Scientist: The target is NAD kinase from Chloroflexota, or possibly one domain of it: MTGQMMKRVGLVCHPKIDAAHRLAQAATDRLAGLGISAWSGSAWQEKELLERLKGTDLLISLGGDGTLVRLARLTAGADTPILGVNLGRVGFLAELQPDQVIDSLPALAEGRFWLEERMMLRASLEQDGRSAEQNATHAHQFEAINEVVVSRGRVARIVRIAAHVDGQYLTTYAADGLIVATPTGSTAYALAAGGPILNPQLANLVVVPIAPHLTVDTALVLPARARVRLVLSCEEEGTLTVDGQVDHPLCNGDAVVVTASEHLCRLVRLGEHNYFYKTLMQKLK

The starting minibinder is: SGVLFRLLRELARYLFRFMFRSGDSEEFFEELEKLRDRLEDDEDEEERREMFEDVKEYAKEYKDSDDEEDRADLRFELRNAFRELALFVFINAS

In silico complex, binder last:
């Protein structure tokens, strides 16, 4: 555990959960008694959050896994750890229940926690005849904690997605879409589409088709160093979806390059290092 | 059984189409009810009912939302509720 003194904490609330705001105020008061300044903000006000993130030692997510996932993308490149508090359904990302927060703050202030590093993906667009490297701006690159999906748009016809791994043609999927997931994302949309469950501390890519028709329907697990290039063929519009929260339109011939991100999501944990299997078994019951 | 697994994959297809506004929401709700009717286990009926109701309620909220941030949040919560249902189905179908 680092000997770093905690000086500034961000309390990020889901704006539609009243309990999140009340808990944020109580946490602010407790932190002040520990000599730690706190700010609070809305999970949906990303510009304001990015400005306040500077100099912030810890973010506390007061919402559900969706709030956590949004913060993971926002903090990609800042190394700010995130403590998840579950004000929604129990997921795999949150660490504390609401009634545990206030009593946990002294331990957090003393550095009595460990950091779980979760792999993230980077998706880069190749559009208008330009490579991913030539399009290297924020508008053409996306970070994901769970998955990216290349899929059909609003039209009812399936798409064709030509997949290459490390420059080698793999296959062309004829499907509603294709998921590329992290190990964290293996228990998200990829699971619903029939993919395997991976320990979130692993570093792998998982490729899972959505409703494949007369093509490969098996999930494929790839090493972390894999470079996956997906070339879309469609009669209409396609879509790139990031973590189920951000959509970007794709046209026929566009490609998406997916790799492990150089950034990691750092989750604060207070409990056992091997918690995942216990959590998984509780959900399987 | 392979039948329940295939039904779950079809329901996932309809969920995907519903979340991206490319399909009729009525089809999704109909397929959800079909899956519910196929899962008959008295020991887990209350928990199962809650899972189906969660999926239905998030789907209705998503359908009715006008706000982009709210829709993104609801889409994520809907996927989570469906994931819990999918995990339950995998356990009880095997």
């Amino acid at each position: 555990m680092t000997g770093q003194m905690m000086k500034r904490v961000g309390l990020v609330c889901h704006p539609k959960i009243d309990a999140a705001h009340r808990l944020a105020q109580a946490a602010t008061d407790r932190l002040a008694g520990l000599g730690i300044s706190a700010w609070s903000g809305s999970a949906w006000q990303e510009k304001e959050l990015l400005e306040r993130l500077k100099g912030t030692d810890l973010l506390i997510s007061l919402g559900g896994d969706g709030t956590l996932v949004r913060l993971a993308r926002l903090t990609a490149g800042a190394d700010t750890p995130i403590l998840g508090v579950n004000l929604g359904r129990v997921g795999f990302l949150a660490e504390l229940q609401p009634d545990q927060v206030i009593d946990s703050l002294p331990a957090l202030a003393e550095g009595r926690f460990w950091l779980e590093e979760r792999m993230m993906l980077r998706a880069s667009l190749e559009q208008d005849g330009r490579s991913a490297e030539q399009n290297a701006t924020h508008a053409h690159q996306f970070e994901a904690i769970n998955e990216v999906v290349v899929s059909r748009g609003r039209v009812a016809r399936i798409v064709r997605i030509a997949a290459h791994v490390d420059g080698q043609y793999l296959t062309t999927y004829a499907a509603d879409g294709l998921i590329v997931a992290t190990p964290t994302g293996s228990t998200a949309y990829a699971l619903a589409a029939g993919g395997p469950i991976l320990n979130p501390q692993l570093a792998n890519l998982v490729v899972v088709p959505i409703a494949p028709h007369l093509t490969v329907d098996t999930a494929l697990v790839l090493p972390a160093r894999a470079r996956v290039r997906l070339v879309l063929s469609c009669e209409e519009e396609g879509t790139l979806t990031v973590d189920g929260q951000v959509d970007h339109p794709l046209c026929n011939g566009d490609a998406v390059v997916v790799t492990a991100s150089e950034h990691l999501c750092r989750l604060v944990r207070l409990g056992e290092h091997n918690y995942f299997y216990k959590t998984l078994m509780q959900k399987l019951k | 059984s392979g039948v329940l697994f295939r039904l779950l994959r079809e329901l996932a297809r309809y969920l995907f189409r519903f979340m991206f506004r490319s399909g009729d929401s009525e089809e999704f709700f109909e397929e959800l009810e079909k899956l519910r009717d196929r899962l008959e286990d008295d020991e887990d009926e209350e928990e199962r009912r809650e899972m189906f109701e969660d999926v239905k309620e998030y789907a209705k909220e998503y359908k009715d939302s006008d706000d982009e941030e709210d829709r993104a949040d609801l889409r994520f919560e809907l996927r989570n509720a469906f994931r819990e249902l999918a995990l339950f189905v995998f356990i009880n179908a095997s």

All structures and binding outcomes here are computed, not measured.

What does F16->Q do in the binder's first helix?

Colleague: Predicted binding is essentially unchanged. The phenylalanine rests against target S151, D176, Y189 and I210, whereas glutamine hydrogen-bonds to S151 and Y189. Polar bonds may make up for the lost ring. The starting design remains our template.

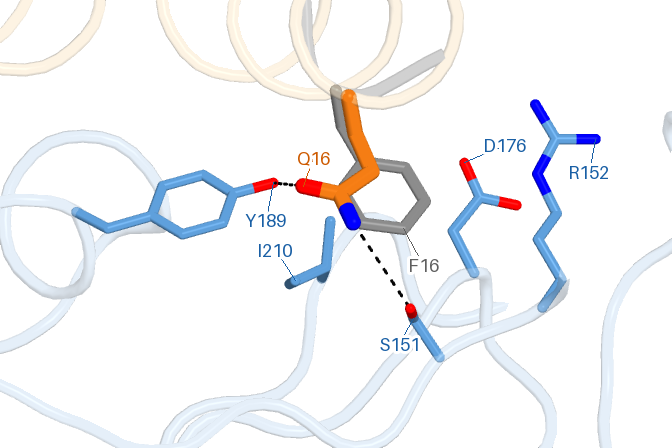
F16->Q near target S151, D176, Y189 and I210, with the old side chain gray, the new one orange and target residues blue. The close-ups each come from a single predicted structure, whose polar contacts are dashed; only those that persist from model to model count as bonds in the text.

Scientist: What about D70->N + R75->Q + F90->Y in helix 4?

Colleague: Expected affinity is about the same, so the template stays. The first two changes give up salt bridges to target K16 and D247, touching W44 and G244 instead, and the tyrosine trades L191 for I197. Binder D73 gains a bridge to target R70, which may compensate.

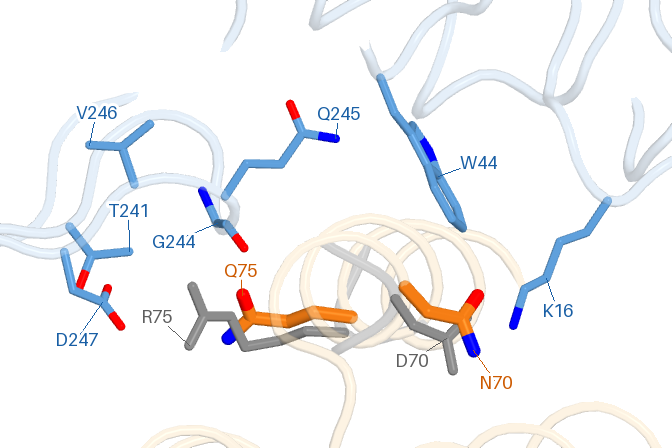
R75->Q and D70->N with target K16, W44, G244 and D247.

Scientist: And R75->S + R79->L + A81->R + R83->P, in the same helix?

Colleague: This is a far poorer predicted binder, and we leave it. It has no reliable placement on the target. The three arginines it removes link to target D247, E147 and the backbones of G244, D243 and T187, while A81 only grazes R89. Proline also disrupts helices, though no single change can be blamed.

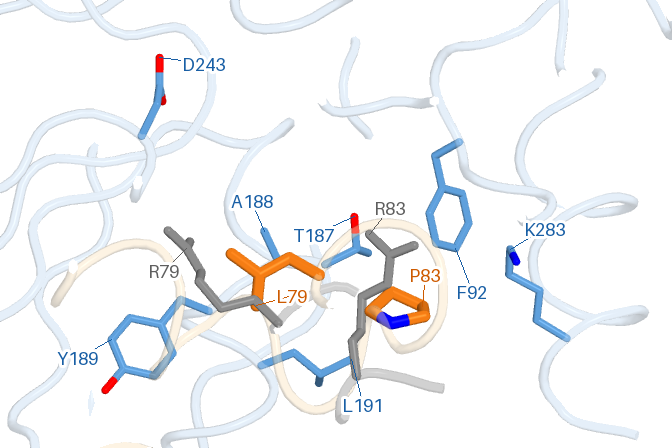
R83->P and R79->L laid onto the template's pose, near target T187, Y189, D243 and K283.

Scientist: How does L8->H + S22->E fare?

Colleague: The pair is predicted to boost binding and becomes the template. In helix 1, leucine has no lasting target contact, but histidine hydrogen-bonds to the backbone of target A192. Loop residue 22 only brushes target R154 either way, although a negative charge may suit that neighbor.

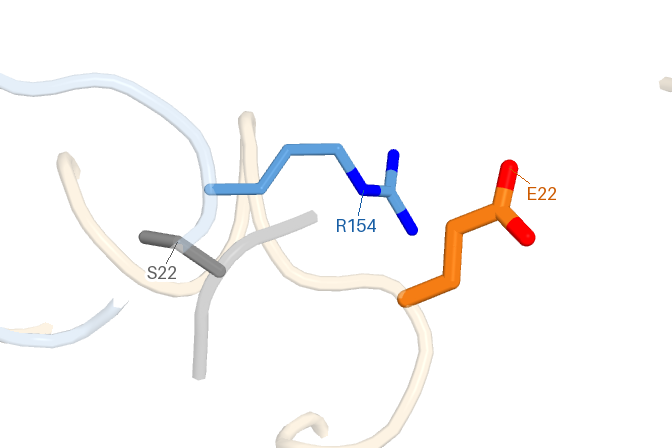
S22->E beside target R154, with the old binder laid onto the new pose.

Scientist: What happens with F16->V + E22->M + D67->K + L87->F?

Colleague: Predicted binding is reduced, so the template stands. The binder shifts, and valine meets target A192 and I210 in place of S151, R152 and D176. Methionine removes the charge near R154, and the loop lysine loses a faint contact with W44. In helix 4, F87 keeps target L191 and swaps L284 for F92, T187 and K283, so touching more residues need not help.

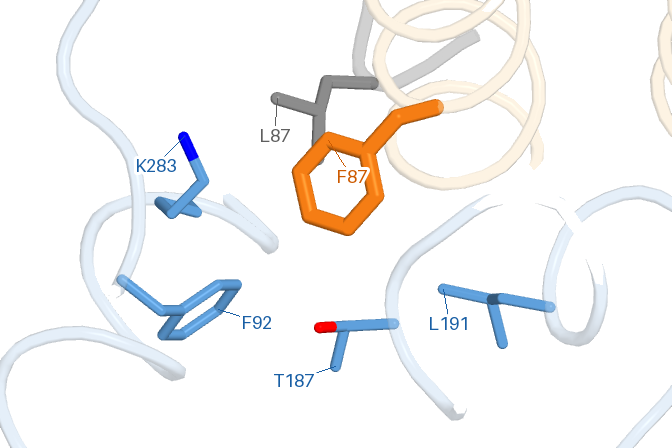
L87->F among target F92, T187, L191 and K283, with the old binder laid onto the new pose.

Scientist: And R9->Y + E47->R + Y58->F + F76->W?

Colleague: It is expected to be a much weaker binder, with no trustworthy pose, and is dropped. Binder R9 in helix 1 supplies a salt bridge to target D217, while E47 and Y58 in helix 3 are peripheral. F76 in helix 4 nestles against target D65, G66, V69 and Q245, where tryptophan may be too bulky.

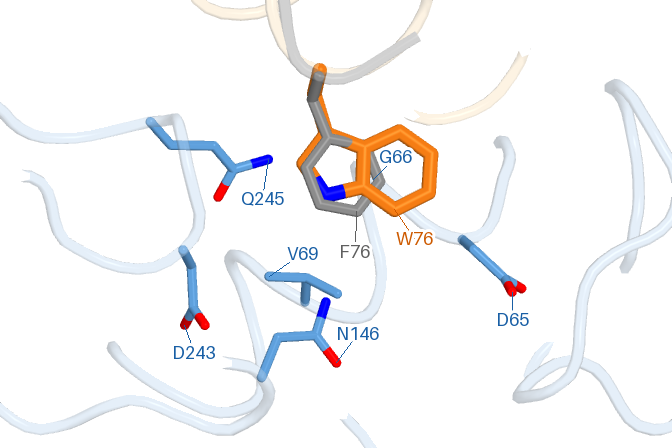
F76->W with target D65, G66, V69 and Q245.

Scientist: What does I91->W do near the end of helix 4?

Colleague: Predicted binding hardly moves. Both side chains lean on target L284, so the extra bulk seems to add little. The template keeps isoleucine.

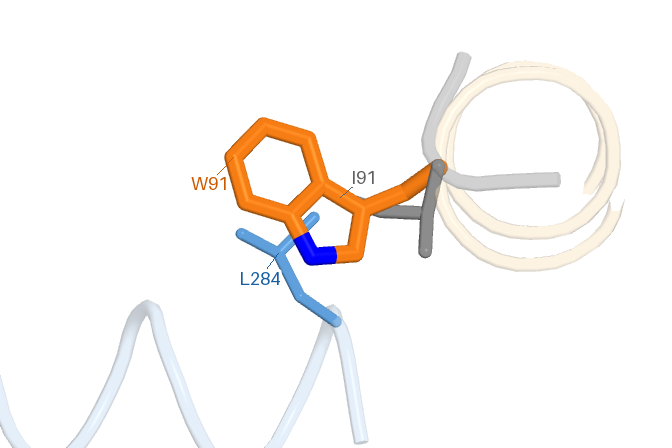
I91->W next to target L284.

Scientist: How about D73->H + E84->S, also in helix 4?

Colleague: That is predicted to diminish binding sharply, and we discard it. The binding pose becomes uncertain. In the template, D73 hydrogen-bonds to target H14 and lies against W44, and E84 pairs with K283. Losing either acid, or both, could be responsible.

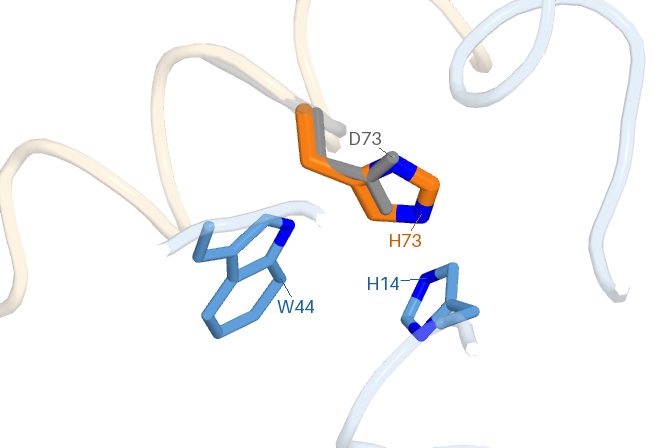
D73->H near target H14 and W44.

Scientist: And R21->E, in the loop after helix 1?

Colleague: Predicted binding is improved, and this is the new template. Arginine sits against target R154, positive beside positive, while glutamate forms a salt bridge with R152. Binder F16 and F20 also rearrange their contacts, but the charge reversal is the likely benefit.

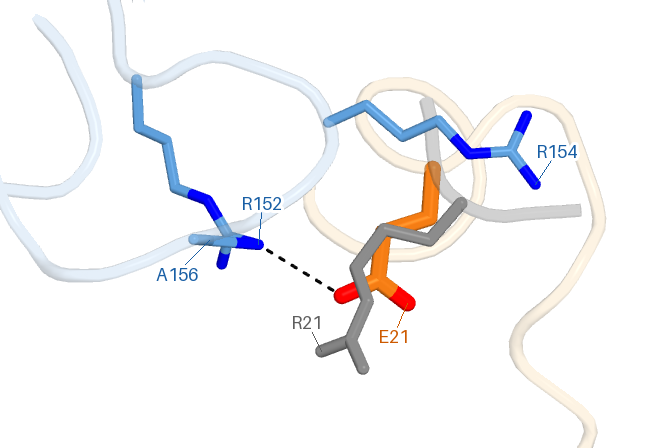
R21->E with target R152 and R154.

Scientist: What comes of D44->A + E77->D + R79->I?

Colleague: These changes are expected to enhance affinity, so they join the template. Position 44 in helix 3 has no steady partner before or after, and shortening 77 in helix 4 loses slight contacts with target G66 and R89. Isoleucine at 79 gives up a salt bridge to E147 but stays against Y189. A hydrophobic side chain may suit that ring, though the contacts don't clearly explain the gain.

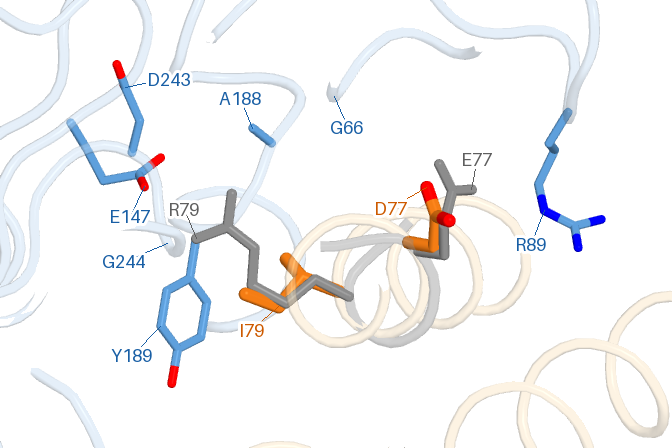
R79->I and E77->D with target G66, R89, E147 and Y189.

Scientist: And F20->N + E22->A + I79->L + F82->I?

Colleague: It is a poorer predicted binder, and the template holds. At the end of helix 1, asparagine replaces packing on target R152 with hydrogen bonds to R152 and R154. Alanine draws back from R154, and I82 in helix 4 scarcely reaches A192, while L79 still meets Y189. Thinner packing may outweigh the new bonds.

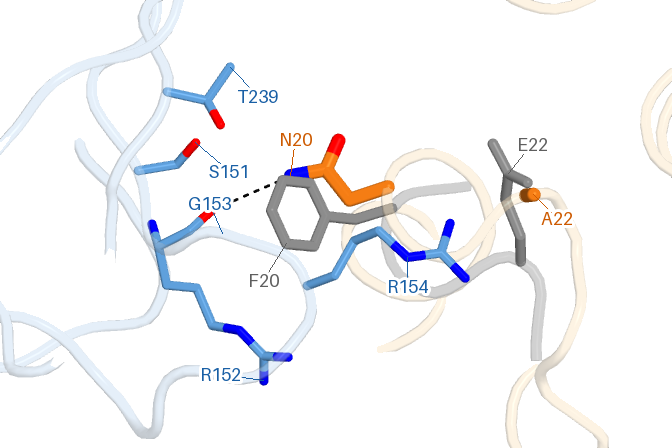
F20->N and E22->A near target R152 and R154.

Scientist: What about E47->T + A72->G + E84->D + N92->F?

Colleague: This design is expected to be a stronger binder and takes over as the template. In helix 4, D84 keeps the bridge to target K283 and adds one to R89, a plausible contributor. Binder F92 lies against target L284, without asparagine's hydrogen bond to that backbone. G72 eases off target Q245, which now hydrogen-bonds to binder D73. Position 47 stays out of contact.

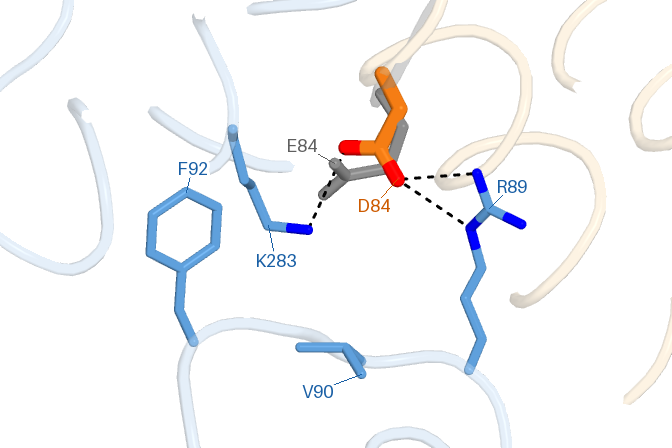
E84->D with target R89 and K283.

Scientist: Does D70->E make a difference?

Colleague: Predicted binding is much the same, so aspartate stays. Either acid pairs with target K16 and touches W44, suggesting that length matters little here.

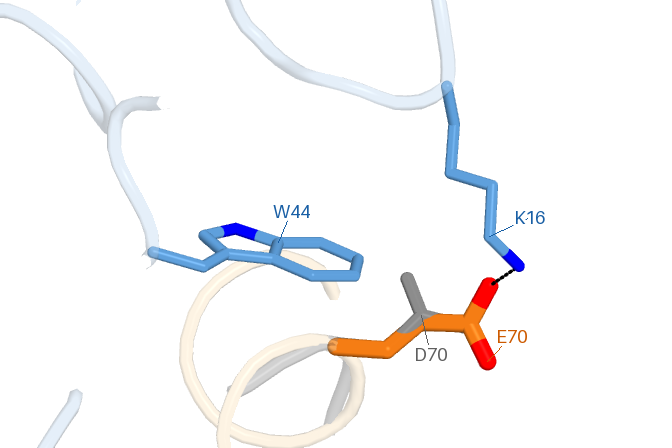
D70->E beside target K16 and W44.

Scientist: How does F16->W + E22->L + D70->T + G72->H do?

Colleague: The set is expected to reduce affinity greatly, and none of it is kept. Leucine and threonine forfeit salt bridges to target R154 and K16. Tryptophan keeps much of the phenylalanine's packing, but neighboring binder R17 loses its bridge to D176. A new hydrogen bond from H72 to the target's Q245 backbone apparently cannot compensate.

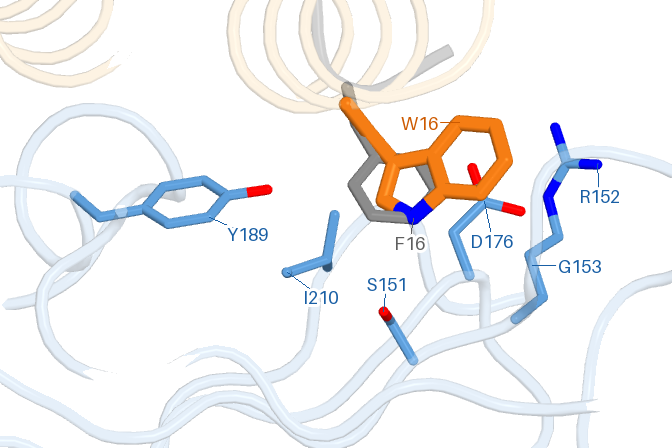
F16->W among target S151, R152, D176 and I210.

Scientist: And R13->N + D54->N + Y58->L + D73->I?

Colleague: Predicted binding is greatly reduced, leaving the template in place. N13 in helix 1 still touches target A211. In helix 3, N54 turns a salt bridge with R89 into a hydrogen bond, and L58 loses a light touch there. Isoleucine cannot reproduce D73's hydrogen bonds to target H14, W44 and Q245 or its bridge to R70, probably the largest cost.

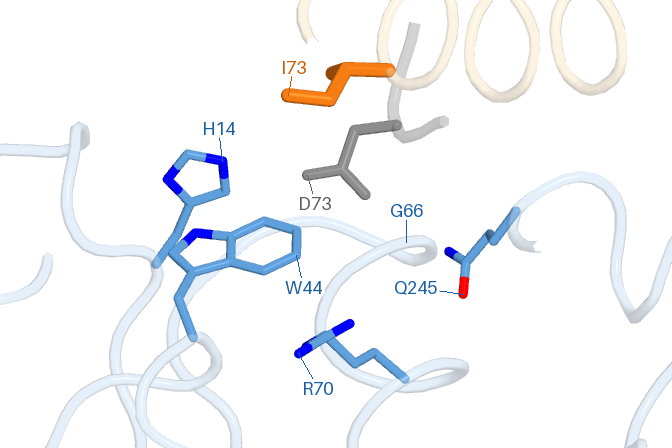
D73->I with target H14, W44, R70 and Q245.

Scientist: Which design is best overall?

Colleague: The current template, a far better predicted binder than the start, with a confidently modelled interface. It carries L8->H + R21->E + S22->E + D44->A + E47->T + A72->G + E77->D + R79->I + E84->D + N92->F: SGVLFRLHRELARYLFRFMFEEGDSEEFFEELEKLRDRLEDDEAEETRREMFEDVKEYAKEYKDSDDEEDRGDLRFDLINAFRDLALFVFIFAS

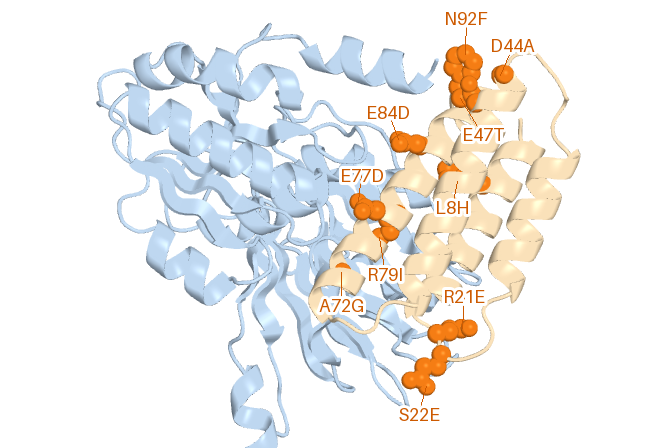
The final complex, with the target pale blue, the binder pale orange and side chains that differ from the start as orange spheres.

Scientist: So what does this target want from a binder?

Colleague: The predictions favor acids facing its positive residues: binder E21 and E22 at target R152 and R154, D54 and D84 at R89 with D84 also reaching K283, and D73 in the polar cluster around H14 and R70. Either acid serves at binder 70. Binder R9, R17 and R75 meet target D217, D176 and D247, while H8 and R83 hydrogen-bond to the target's backbone.

Packing comes from binder F76 against target G66 and V69, I79 on Y189, F82 on A192, and the hydrophobic end of helix 4 on L191 and L284. Binder 16 accepts phenylalanine or glutamine, and 91 tolerates tryptophan.

Avoid arginine at binder 21, the clearest lesson because that change is isolated. Combined changes also argue, less firmly, against replacing D73, making 22 nonpolar, enlarging F76, shrinking F20 or F82, and putting proline in helix 4.